User: The target is a BrnT family toxin from Treponema: MNIKKHGFSFEQISDVFDDPYFYEIFDENHSDIGHYRFFGLGCINGVSVVATIYTENDRIHLISARLASPKEKTIYEKYCRKING

The starting antibody Fv, numbered sequentially along each chain, is: VH: QVQLQESGPGLVKPSETLSLTCTVSGYSITNGYFWGWIRQPPGKGLEWIGSISYSGYAFYNPSLKTRVTISVDTSKNQFSLKLSSVTAADTAVYYCARRDKYYEGDIFFPLDGFDIWGQGTMVTVSS VL: QSALTQPPSASGSPGQSVTISCTGTSSDVASMNRLSWYQQHPGKAPKLMIYEVSKRPSGVPDRFSGSKSGNTASLTVSGLQAEDEADYYCSSYLLLPRWVFGGGTKLTVL

Predicted starting complex, target first:
């Protein structure tokens, strides 16, 4: 899903790392030695997004971002509730 | 029950490689999330060295990255640390530790800390 | 890029409450939600006392509690006992499996 279709730029999506409830999972299946990939769920201005993050030689790249599916949004909301109590 | 134990030489000469192994008992290393190495120079605080995933992907403290290798051997239920080109500044107690995950329903959540630690092993860098 | 600042020492009498602070930079507000506290007695390994700001692992007494406000986390030890005399470290998970520790606070029971 194209993030610009929903009114966000890649620059705006980088703000997802400021989300105190950013849910991060290391993506073992899509990682290689020296090329590490992470799956992330976050929220920007009340909109849940999925971010794909790639690290290479200690540099961080935001590969893509899309709107979270209803199922993914439910995972994120459970995580927020867990952190907040 | 779950126990981590560091092993390796307690004395290393300057410029040589420090080599340590952490043996995990009571728990399969492949069931963990990440496995870490942390050190503490005498009288000083804790410093994270690096950690490794259960399938062997390692992440390192940038200040040490050029000298550090962490590896895992699932058949022996062990993970290891090598620190090359040591100096007196590398004298410390070295700890291995587990970063576990927990479940809430069928969704797991990575722990944001290290829940089980080894007892530590002192490594002195001296001629 | 983070420094976690702790006071070097704290003290209290038996039965009192003591609060140890852990302050990140203003850019660290988000990472302060991923904060742990460790207790370390002399010559022993650190023990996880608090994770996710305020949660206790099984076996940790409820007189140990954690909280935060903004970029400052706090560990409160109530009903202070002699065995609580130890060093206490905060630690923050910086995402992309990176960690930082505070400098530690030596807690003395008077």
């Amino acid at each position: 899903m194209n993030i610009k279709k929903h009114g966000f730029s890649f620059e705006q999506i980088s703000d997802v790392f400021d989300d105190p409830y950013f849910y991060e999972i290391f993506d073992e299946n899509h990682s290689d030695i020296g090329h590490y990939r992470f799956f992330g769920l976050g929220c920007i201005n009340g909109v849940s997004v999925v971010a794909t993050i790639y690290t290479e030689n200690d540099r961080i790249h935001l590969i893509s971002a899309r709107l979270a599916s209803p199922k993914e949004k439910t995972i994120y909301e459970k995580y927020c509730r867990k952190i907040n109590g | 029950q779950v126990q981590l134990q560091e092993s390796g030489p307690g004395l290393v000469k300057p410029s040589e490689t420090l080599s340590l192994t952490c043996t995990v008992s009571g728990y399969s290393i492949t069931n963990g999330y990440f496995w870490g190495w942390i050190r503490q120079p005498p009288g000083k605080g804790l410093e994270w060295i690096g950690s490794i995933s259960y399938s062997g992907y390692a992440f390192y403290n940038p200040s040490l990255k050029t000298r550090v290798t962490i590896s895992v051997d699932t058949s022996k239920n062990q993970f290891s640390l090598k620190l090359s080109s040591v100096t007196a500044a590398d004298t410390a107690v070295y700890y291995c530790a587990r970063r576990d995950k927990y479940y809430e329903g069928d969704i797991f959540f990575p722990l944001d800390g290290f829940d089980i630690w080894g007892q530590g092993t002192m490594v002195t860098v001296s001629s | 890029q983070s420094a976690l600042t702790q006071p070097p020492s704290a003290s209290g009498s038996p039965g009192q409450s003591v609060t140890i602070s852990c302050t990140g930079t203003s850019s660290d507000v988000a990472s302060m939600n991923r904060l742990s506290w460790y207790q370390q007695h002399p010559g022993k390994a650190p023990k996880l006392m608090i994770y996710e700001v305020s949660k206790r692992p099984s076996g940790v007494p409820d007189r140990f509690s954690g909280s935060k406000s903004g970029n400052t986390a706090s560990l409160t030890v109530s009903g202070l006992q002699a065995e609580d005399e130890a060093d206490y470290y905060c630690s923050s998970y910086l995402l992309l499996p990176r960690w930082v520790f505070g400098g530690g606070t030596k807690l003395t029971v008077l």

Reply: All structures and outcomes here are computational predictions of the binding interface, not measurements.

User: Heavy S55 hydrogen-bonds to target E28, light L95 rests on target F22 and E24, and light R98 has no steady partner. Does heavy S55A with light L95D/R98Y improve predicted recognition?

Reply: No, predicted recognition worsens. The mutant has no reliable pose, so its contacts are unknown. An aspartate beside target E24 could be repelled.

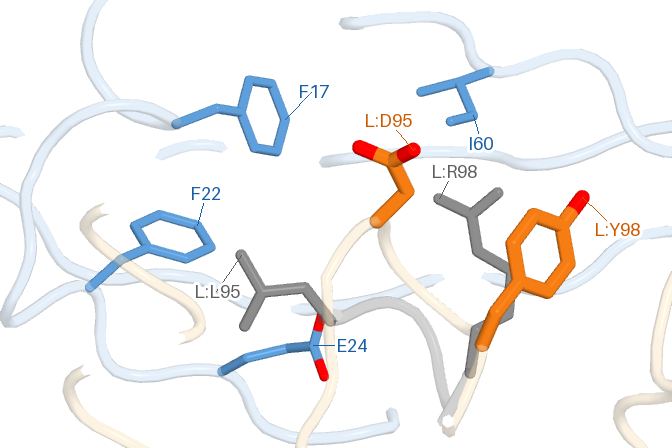
Light L95D/R98Y overlaid on the earlier pose near target F22 and E24, with old side chains gray, new ones orange and target residues blue. These views use one predicted model apiece and draw its polar contacts as dashes; only those that persist from model to model count as bonds in the text.

User: Heavy Y102 hydrogen-bonds to target K82, and light Y93 to target E24. What's heavy Y102W with light Y93R likely to do to binding?

Reply: Likely nothing. The tryptophan lies against K82 without the bond. The arginine forms a salt bridge with E24, but light L96 loses its backbone bond there, so gains and losses may cancel.

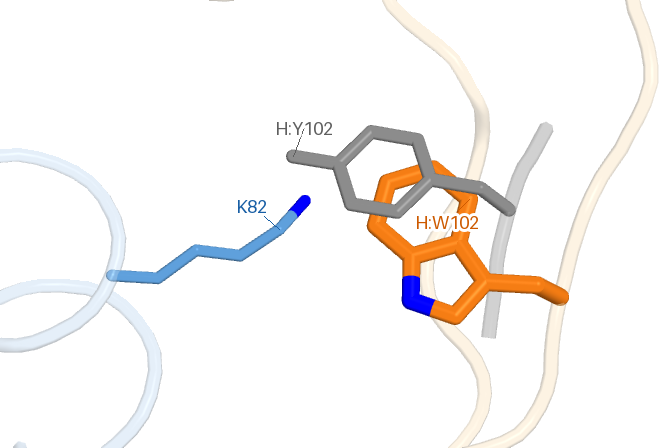
Heavy Y102W beside target K82.

User: Heavy Y54 touches target E28, heavy F59 covers target F26, Y36 and F38, and heavy E104 grazes target K82. Is predicted binding stronger or weaker for heavy Y54K/F59Y/E104Q?

Reply: Neither; about equal. The lysine and tyrosine keep the same partners, and the glutamine settles against K82. The target's aromatic patch seems to accept either ring.

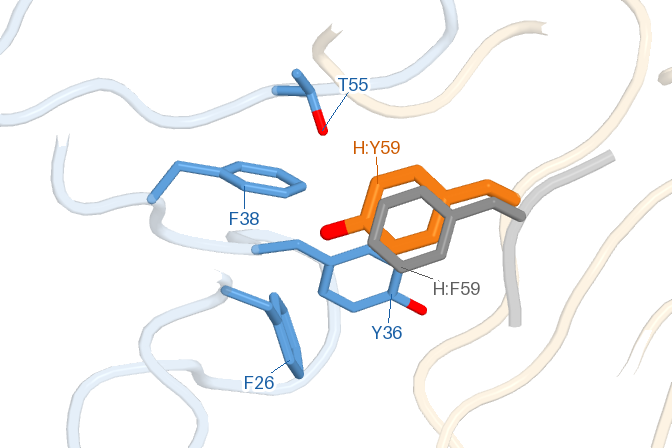
Heavy F59Y among target F26, Y36 and F38.

User: Heavy S53 touches target F26 and hydrogen-bonds to E28, while light L95 meets target F22 and E24. Does heavy S53D with light L95I improve modelled recognition?

Reply: No, modelled recognition worsens, and no dependable pose emerges. A carboxylate facing E28 is a plausible cause, though the isoleucine may contribute.

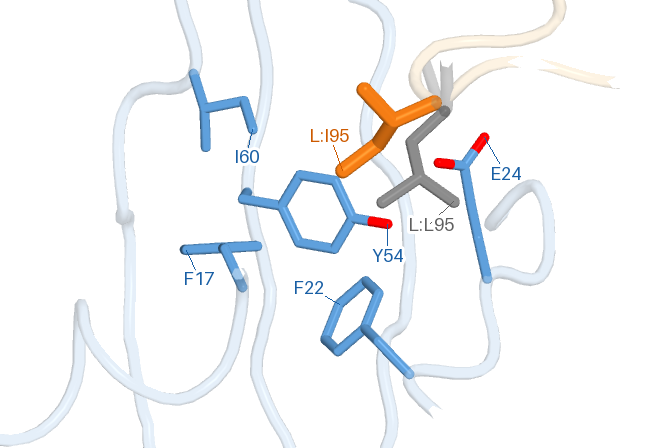
Light L95I near target F22, E24 and I60.

User: Heavy Y33 hydrogen-bonds to the backbone of target F26, and heavy F59 sits on the aromatic patch. What's heavy Y33L/F59I likely to do to binding?

Reply: Likely diminish it. The antibody cannot be placed with confidence. Leucine lacks the bonding hydroxyl and isoleucine the flat ring, and either loss could matter.

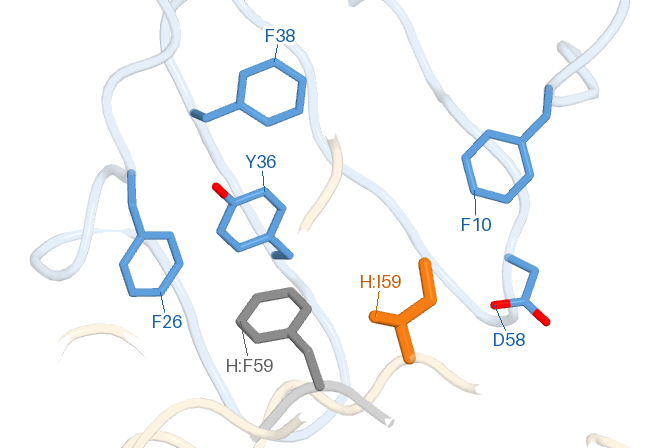
Heavy F59I near target F26, Y36 and F38.

User: At those same positions, pick the word for the predicted binding of heavy Y33D/F59Y: stronger or weaker?

Reply: Weaker, again without a trustworthy pose. Since heavy F59Y is tolerated in an earlier mutant, suspicion falls on replacing heavy Y33, whose reach to the target backbone a short aspartate probably cannot match.

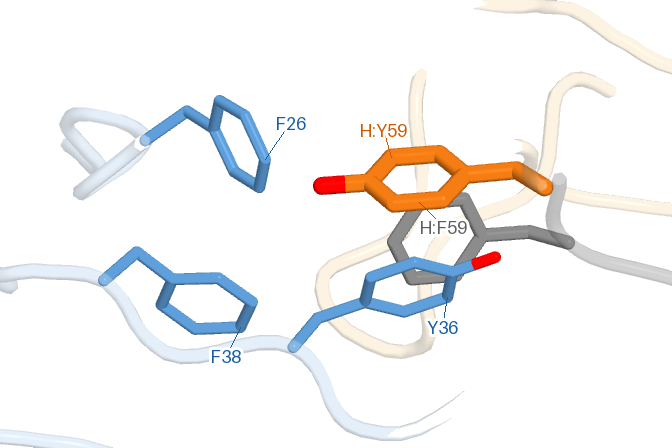
Heavy F59Y beside target F26, Y36 and F38.

User: Heavy F108 touches target I25 and bonds through its backbone to Y23. Light A30 touches target P20, while light V29 has no steady contact. Does heavy F108M with light V29L/A30R improve predicted recognition?

Reply: Yes, predicted recognition improves, and this mutant replaces the start as the running best. The methionine keeps the old contacts. Both new light residues meet P20, and the arginine hydrogen-bonds to the backbone of target F17. Light R34 also gains bonds to target Y79 and the F22 backbone. Longer side chains around P20 may explain the gain, though no substitution is isolated.

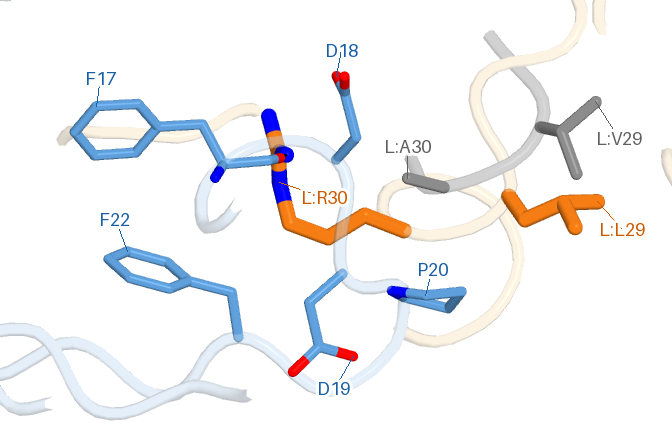
Light V29L/A30R near target F17, D18 and P20.

User: On that background, heavy S55 bonds to target E28, heavy Y102 bonds to target K82, and light L95 contacts target F22, E24 and I60. What's heavy S55K/Y102D with light L95T likely to do to binding?

Reply: Likely nothing. The lysine gains a salt bridge to E28 and a hydrogen bond to target N29, but the aspartate and threonine hardly reach the target. Lost packing may offset the new bonds.

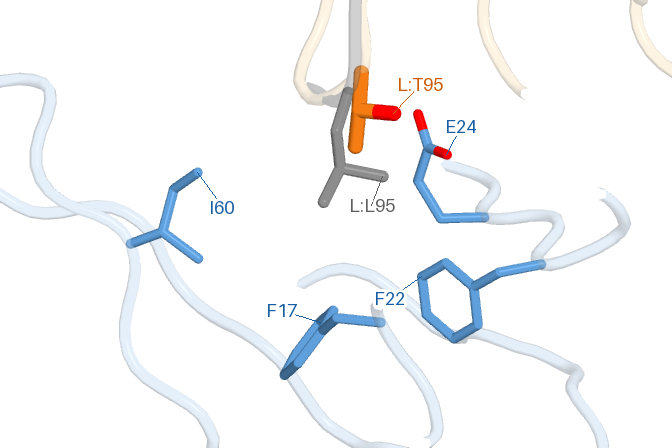
Light L95T near target F22, E24 and I60.

User: Heavy F109 lies against target Y23, Y79 and K82, and light R30 engages target F17 and P20. Is heavy F109W with light R30V predicted to bind more strongly or more weakly?

Reply: More weakly. The tryptophan adds target I75, but the valine makes no lasting contact, and heavy M108 loses its backbone bond to Y23. The missing hydrogen bonds may outweigh the extra packing.

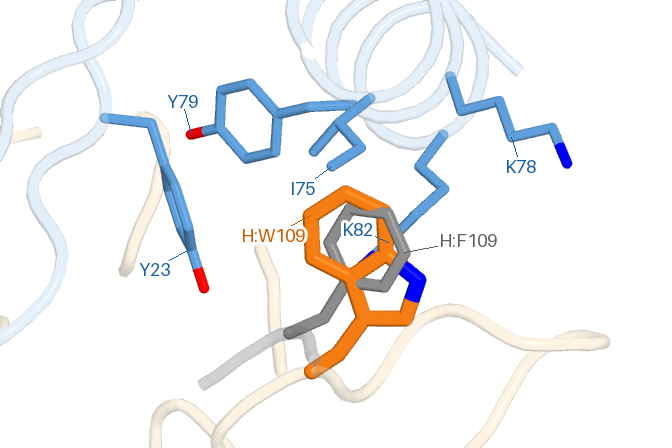
Heavy F109W among target Y23, I75, Y79 and K82.

User: Heavy Y57 lines the target loop around S31, bonding to its backbone. Heavy I107 touches target I75 and K78. Light L96 touches target F38 and I60, with a backbone bond to E24. Does heavy Y57W/I107V with light L96Y improve computed recognition?

Reply: No, computed recognition worsens. The tryptophan adds target I33 but loses the S31 bond, the valine keeps only I75, and the tyrosine only I60. Each gives something up, so any could be responsible.

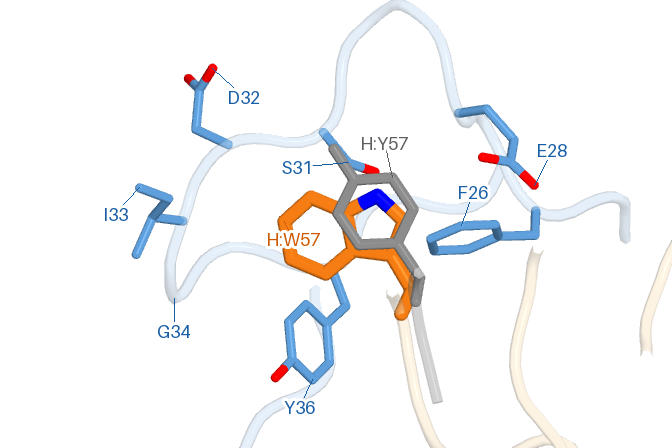
Heavy Y57W beside target F26, S31, I33 and Y36.

User: Light P97 rests on target F38, and light R98 brushes target D58. What's light P97R/R98K likely to do to binding?

Reply: Likely nothing. The new arginine keeps F38 and forms a salt bridge with target E56, while the lysine finds no steady partner. The bridge may only repay the cost of shedding water.

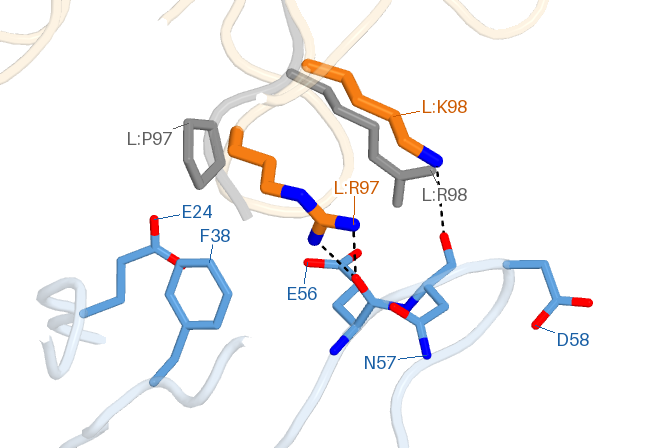
Light P97R/R98K near target F38, E56 and D58.

User: Heavy Y102 bonds to target K82, and heavy D112 just reaches target Y79. Pick the word for the predicted binding of heavy Y102F/D112H: stronger or weaker?

Reply: Stronger, making this the running best. The phenylalanine lets go of K82, but the histidine lies against Y79. Heavy P110 also meets target I25, and light E52 meets target I83. A ring probably suits Y79 better than a carboxylate, and the old K82 bond appears dispensable.

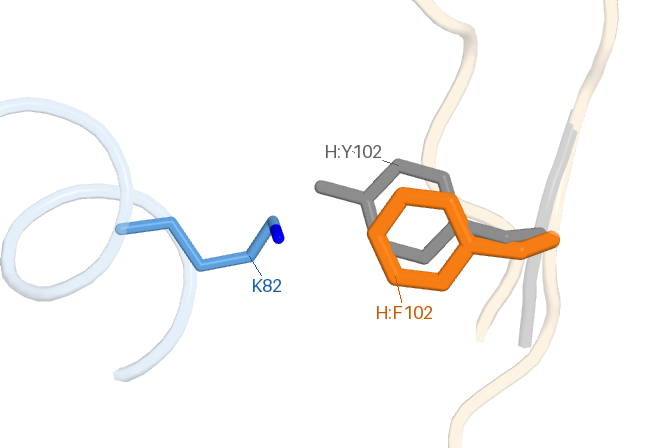
Heavy Y102F with target K82.

User: Now heavy M108 touches target I25 and bonds to Y23, heavy H112 meets target Y79, and light R98 has no steady contact. Does heavy M108W/H112V with light R98Y improve predicted recognition?

Reply: No, predicted recognition worsens. The tyrosine bonds to target D58, but the tryptophan loses the Y23 bond, the valine leaves Y79, and light Y93 releases target E24. These losses probably dominate.

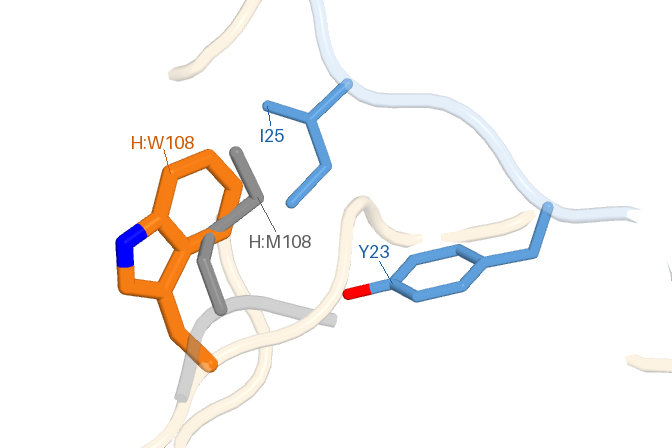
Heavy M108W beside target Y23 and I25.

User: Heavy E104 has no stable partner, while light N33 bonds to the backbone of target P20 and touches I83. What's heavy E104Q with light N33I likely to do to binding?

Reply: Likely diminish it. The glutamine stays unengaged, and the isoleucine touches P20 without bonding. Light R30 also slips off target P20 and F22. With heavy E104Q tolerated earlier, losing the asparagine is the likelier cause.

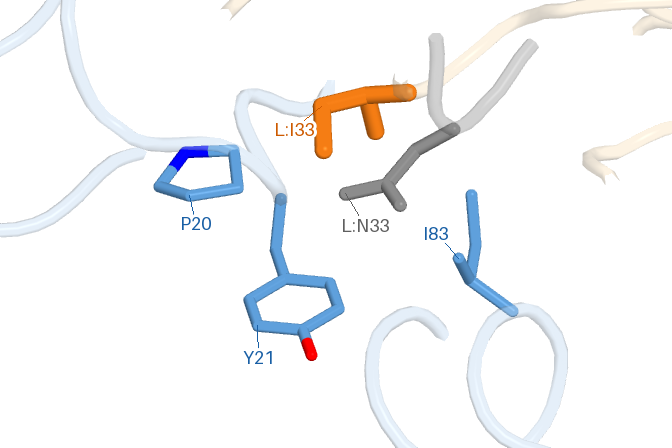
Light N33I near target P20, Y21 and I83.

User: Heavy M108 contacts target Y23 and I25, and light L96 contacts target E24, F38 and I60. Is modelled binding stronger or weaker for heavy M108F with light L96F?

Reply: Weaker. Heavy F108 keeps the same contacts. Light F96 spreads onto target Y54, T55 and E56 but loses its backbone bond to E24, suggesting that a bulky ring displaces this loop.

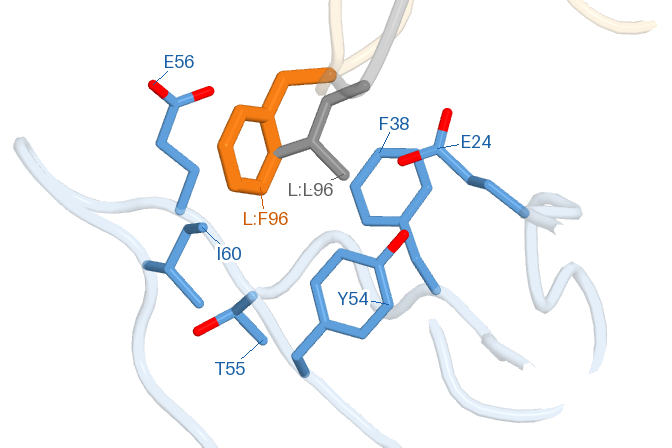
Light L96F among target E24, F38, Y54 and I60.

User: Heavy A58 bonds through its backbone to target Y36, as heavy M108 does to target Y23. Does heavy A58I/M108F improve predicted recognition?

Reply: No, predicted recognition is far worse. Both bonds survive, and some light-chain packing disappears while other contacts form. The contacts do not explain so large a drop.

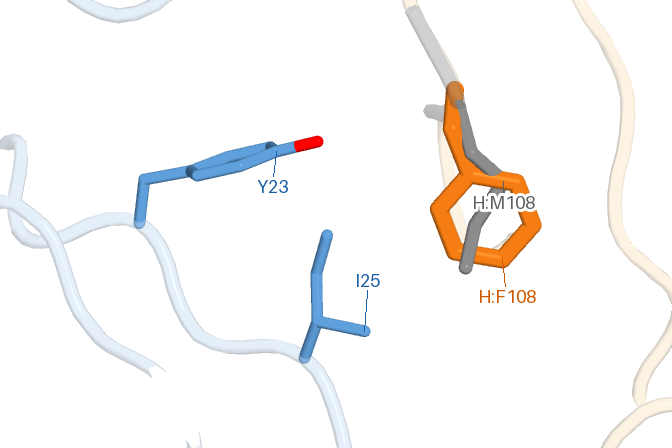
Heavy M108F beside target Y23 and I25.

User: Heavy S53 and S55 hydrogen-bond to target E28, and light L96 still contacts target E24, F38 and I60. What's heavy S53H/S55K with light L96G likely to do to binding?

Reply: Likely enhance it, so this becomes the running best. The histidine rests on target F26 and E28, and the lysine lies along E28 and bonds to target N29. The glycine only grazes target E56, but heavy Y57 and light L95 gain packing. Fuller coverage around E28 or a more flexible light loop could be responsible.

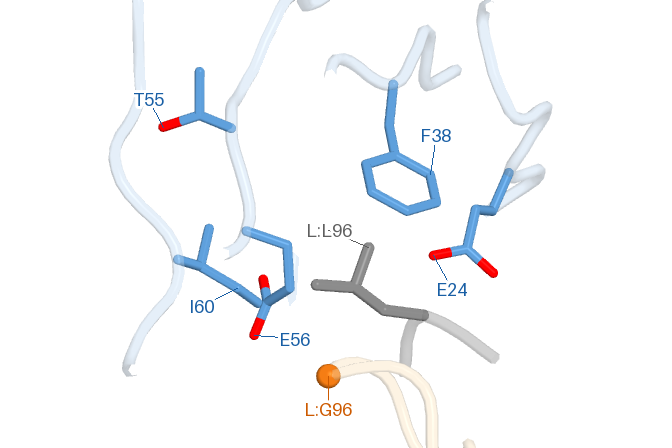
Light L96G near target E24, F38, E56 and I60.

User: Heavy F34 touches target F26, and heavy A58 retains its bond to target Y36. Is predicted binding stronger or weaker for heavy F34Y/A58W?

Reply: Much weaker. The tyrosine nearly loses F26, while the tryptophan keeps the backbone bond and adds target I33. Both mutants that enlarge heavy A58 fare very poorly, hinting at limited room, though neither isolates it.

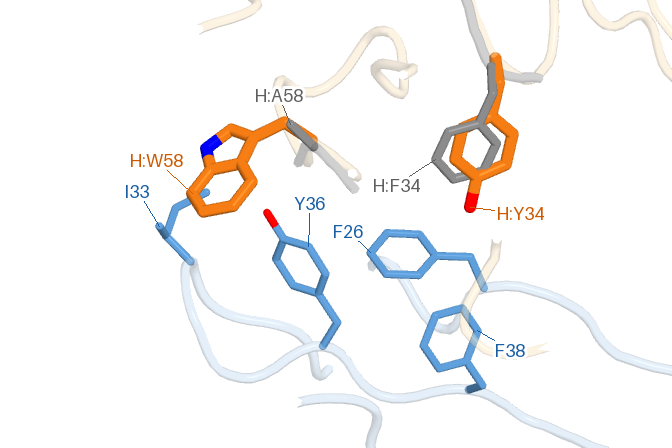
Heavy F34Y/A58W near target F26, I33 and Y36.

User: Which design is best overall, and what does this target want?

Reply: The best carries heavy S53H/S55K/Y102F/F108M/D112H and light V29L/A30R/L96G: VH: QVQLQESGPGLVKPSETLSLTCTVSGYSITNGYFWGWIRQPPGKGLEWIGSIHYKGYAFYNPSLKTRVTISVDTSKNQFSLKLSSVTAADTAVYYCARRDKFYEGDIMFPLHGFDIWGQGTMVTVSS VL: QSALTQPPSASGSPGQSVTISCTGTSSDLRSMNRLSWYQQHPGKAPKLMIYEVSKRPSGVPDRFSGSKSGNTASLTVSGLQAEDEADYYCSSYLLGPRWVFGGGTKLTVL

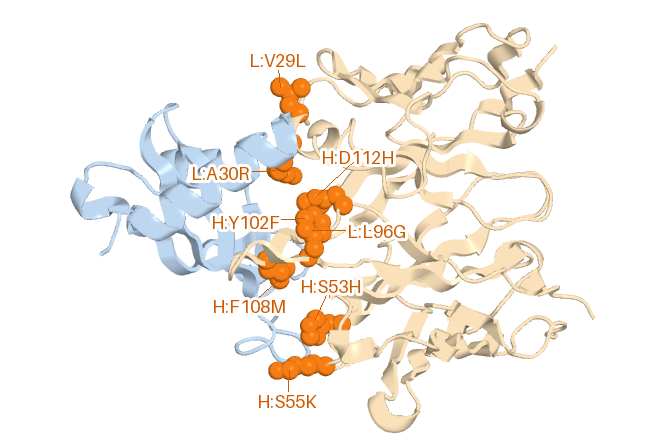
The whole final complex, with the target pale blue, the binder pale orange and side chains that differ from the start as orange spheres.

Its predicted binding is far better than the start's, with moderate confidence in the interface. Because the substitutions come in groups, individual preferences are inferences.

Around target F26, Y36 and F38, the predictions favor aromatics at heavy 33, 34, 57 and 59, with tyrosines at 33 and 57 bonding to the target backbone. Heavy H53 and K55 suit the target's E28 loop. Target Y23, I25 and the Y79 helix favor hydrophobic heavy I107, M108 and F109, alongside H112. Near target P20, light L29 supplies packing and light R30, N33 and R34 supply hydrogen bonds, while light Y93 and L95 cover target E24.

The predictions argue against acids at heavy 33 and 53 or light 95, bulk at heavy 58, aromatics at light 96, tryptophan at heavy 57, 108 or 109, and nonpolar replacements for light R30 or N33. They generally favor added packing that leaves hydrogen bonds to the target's backbone intact.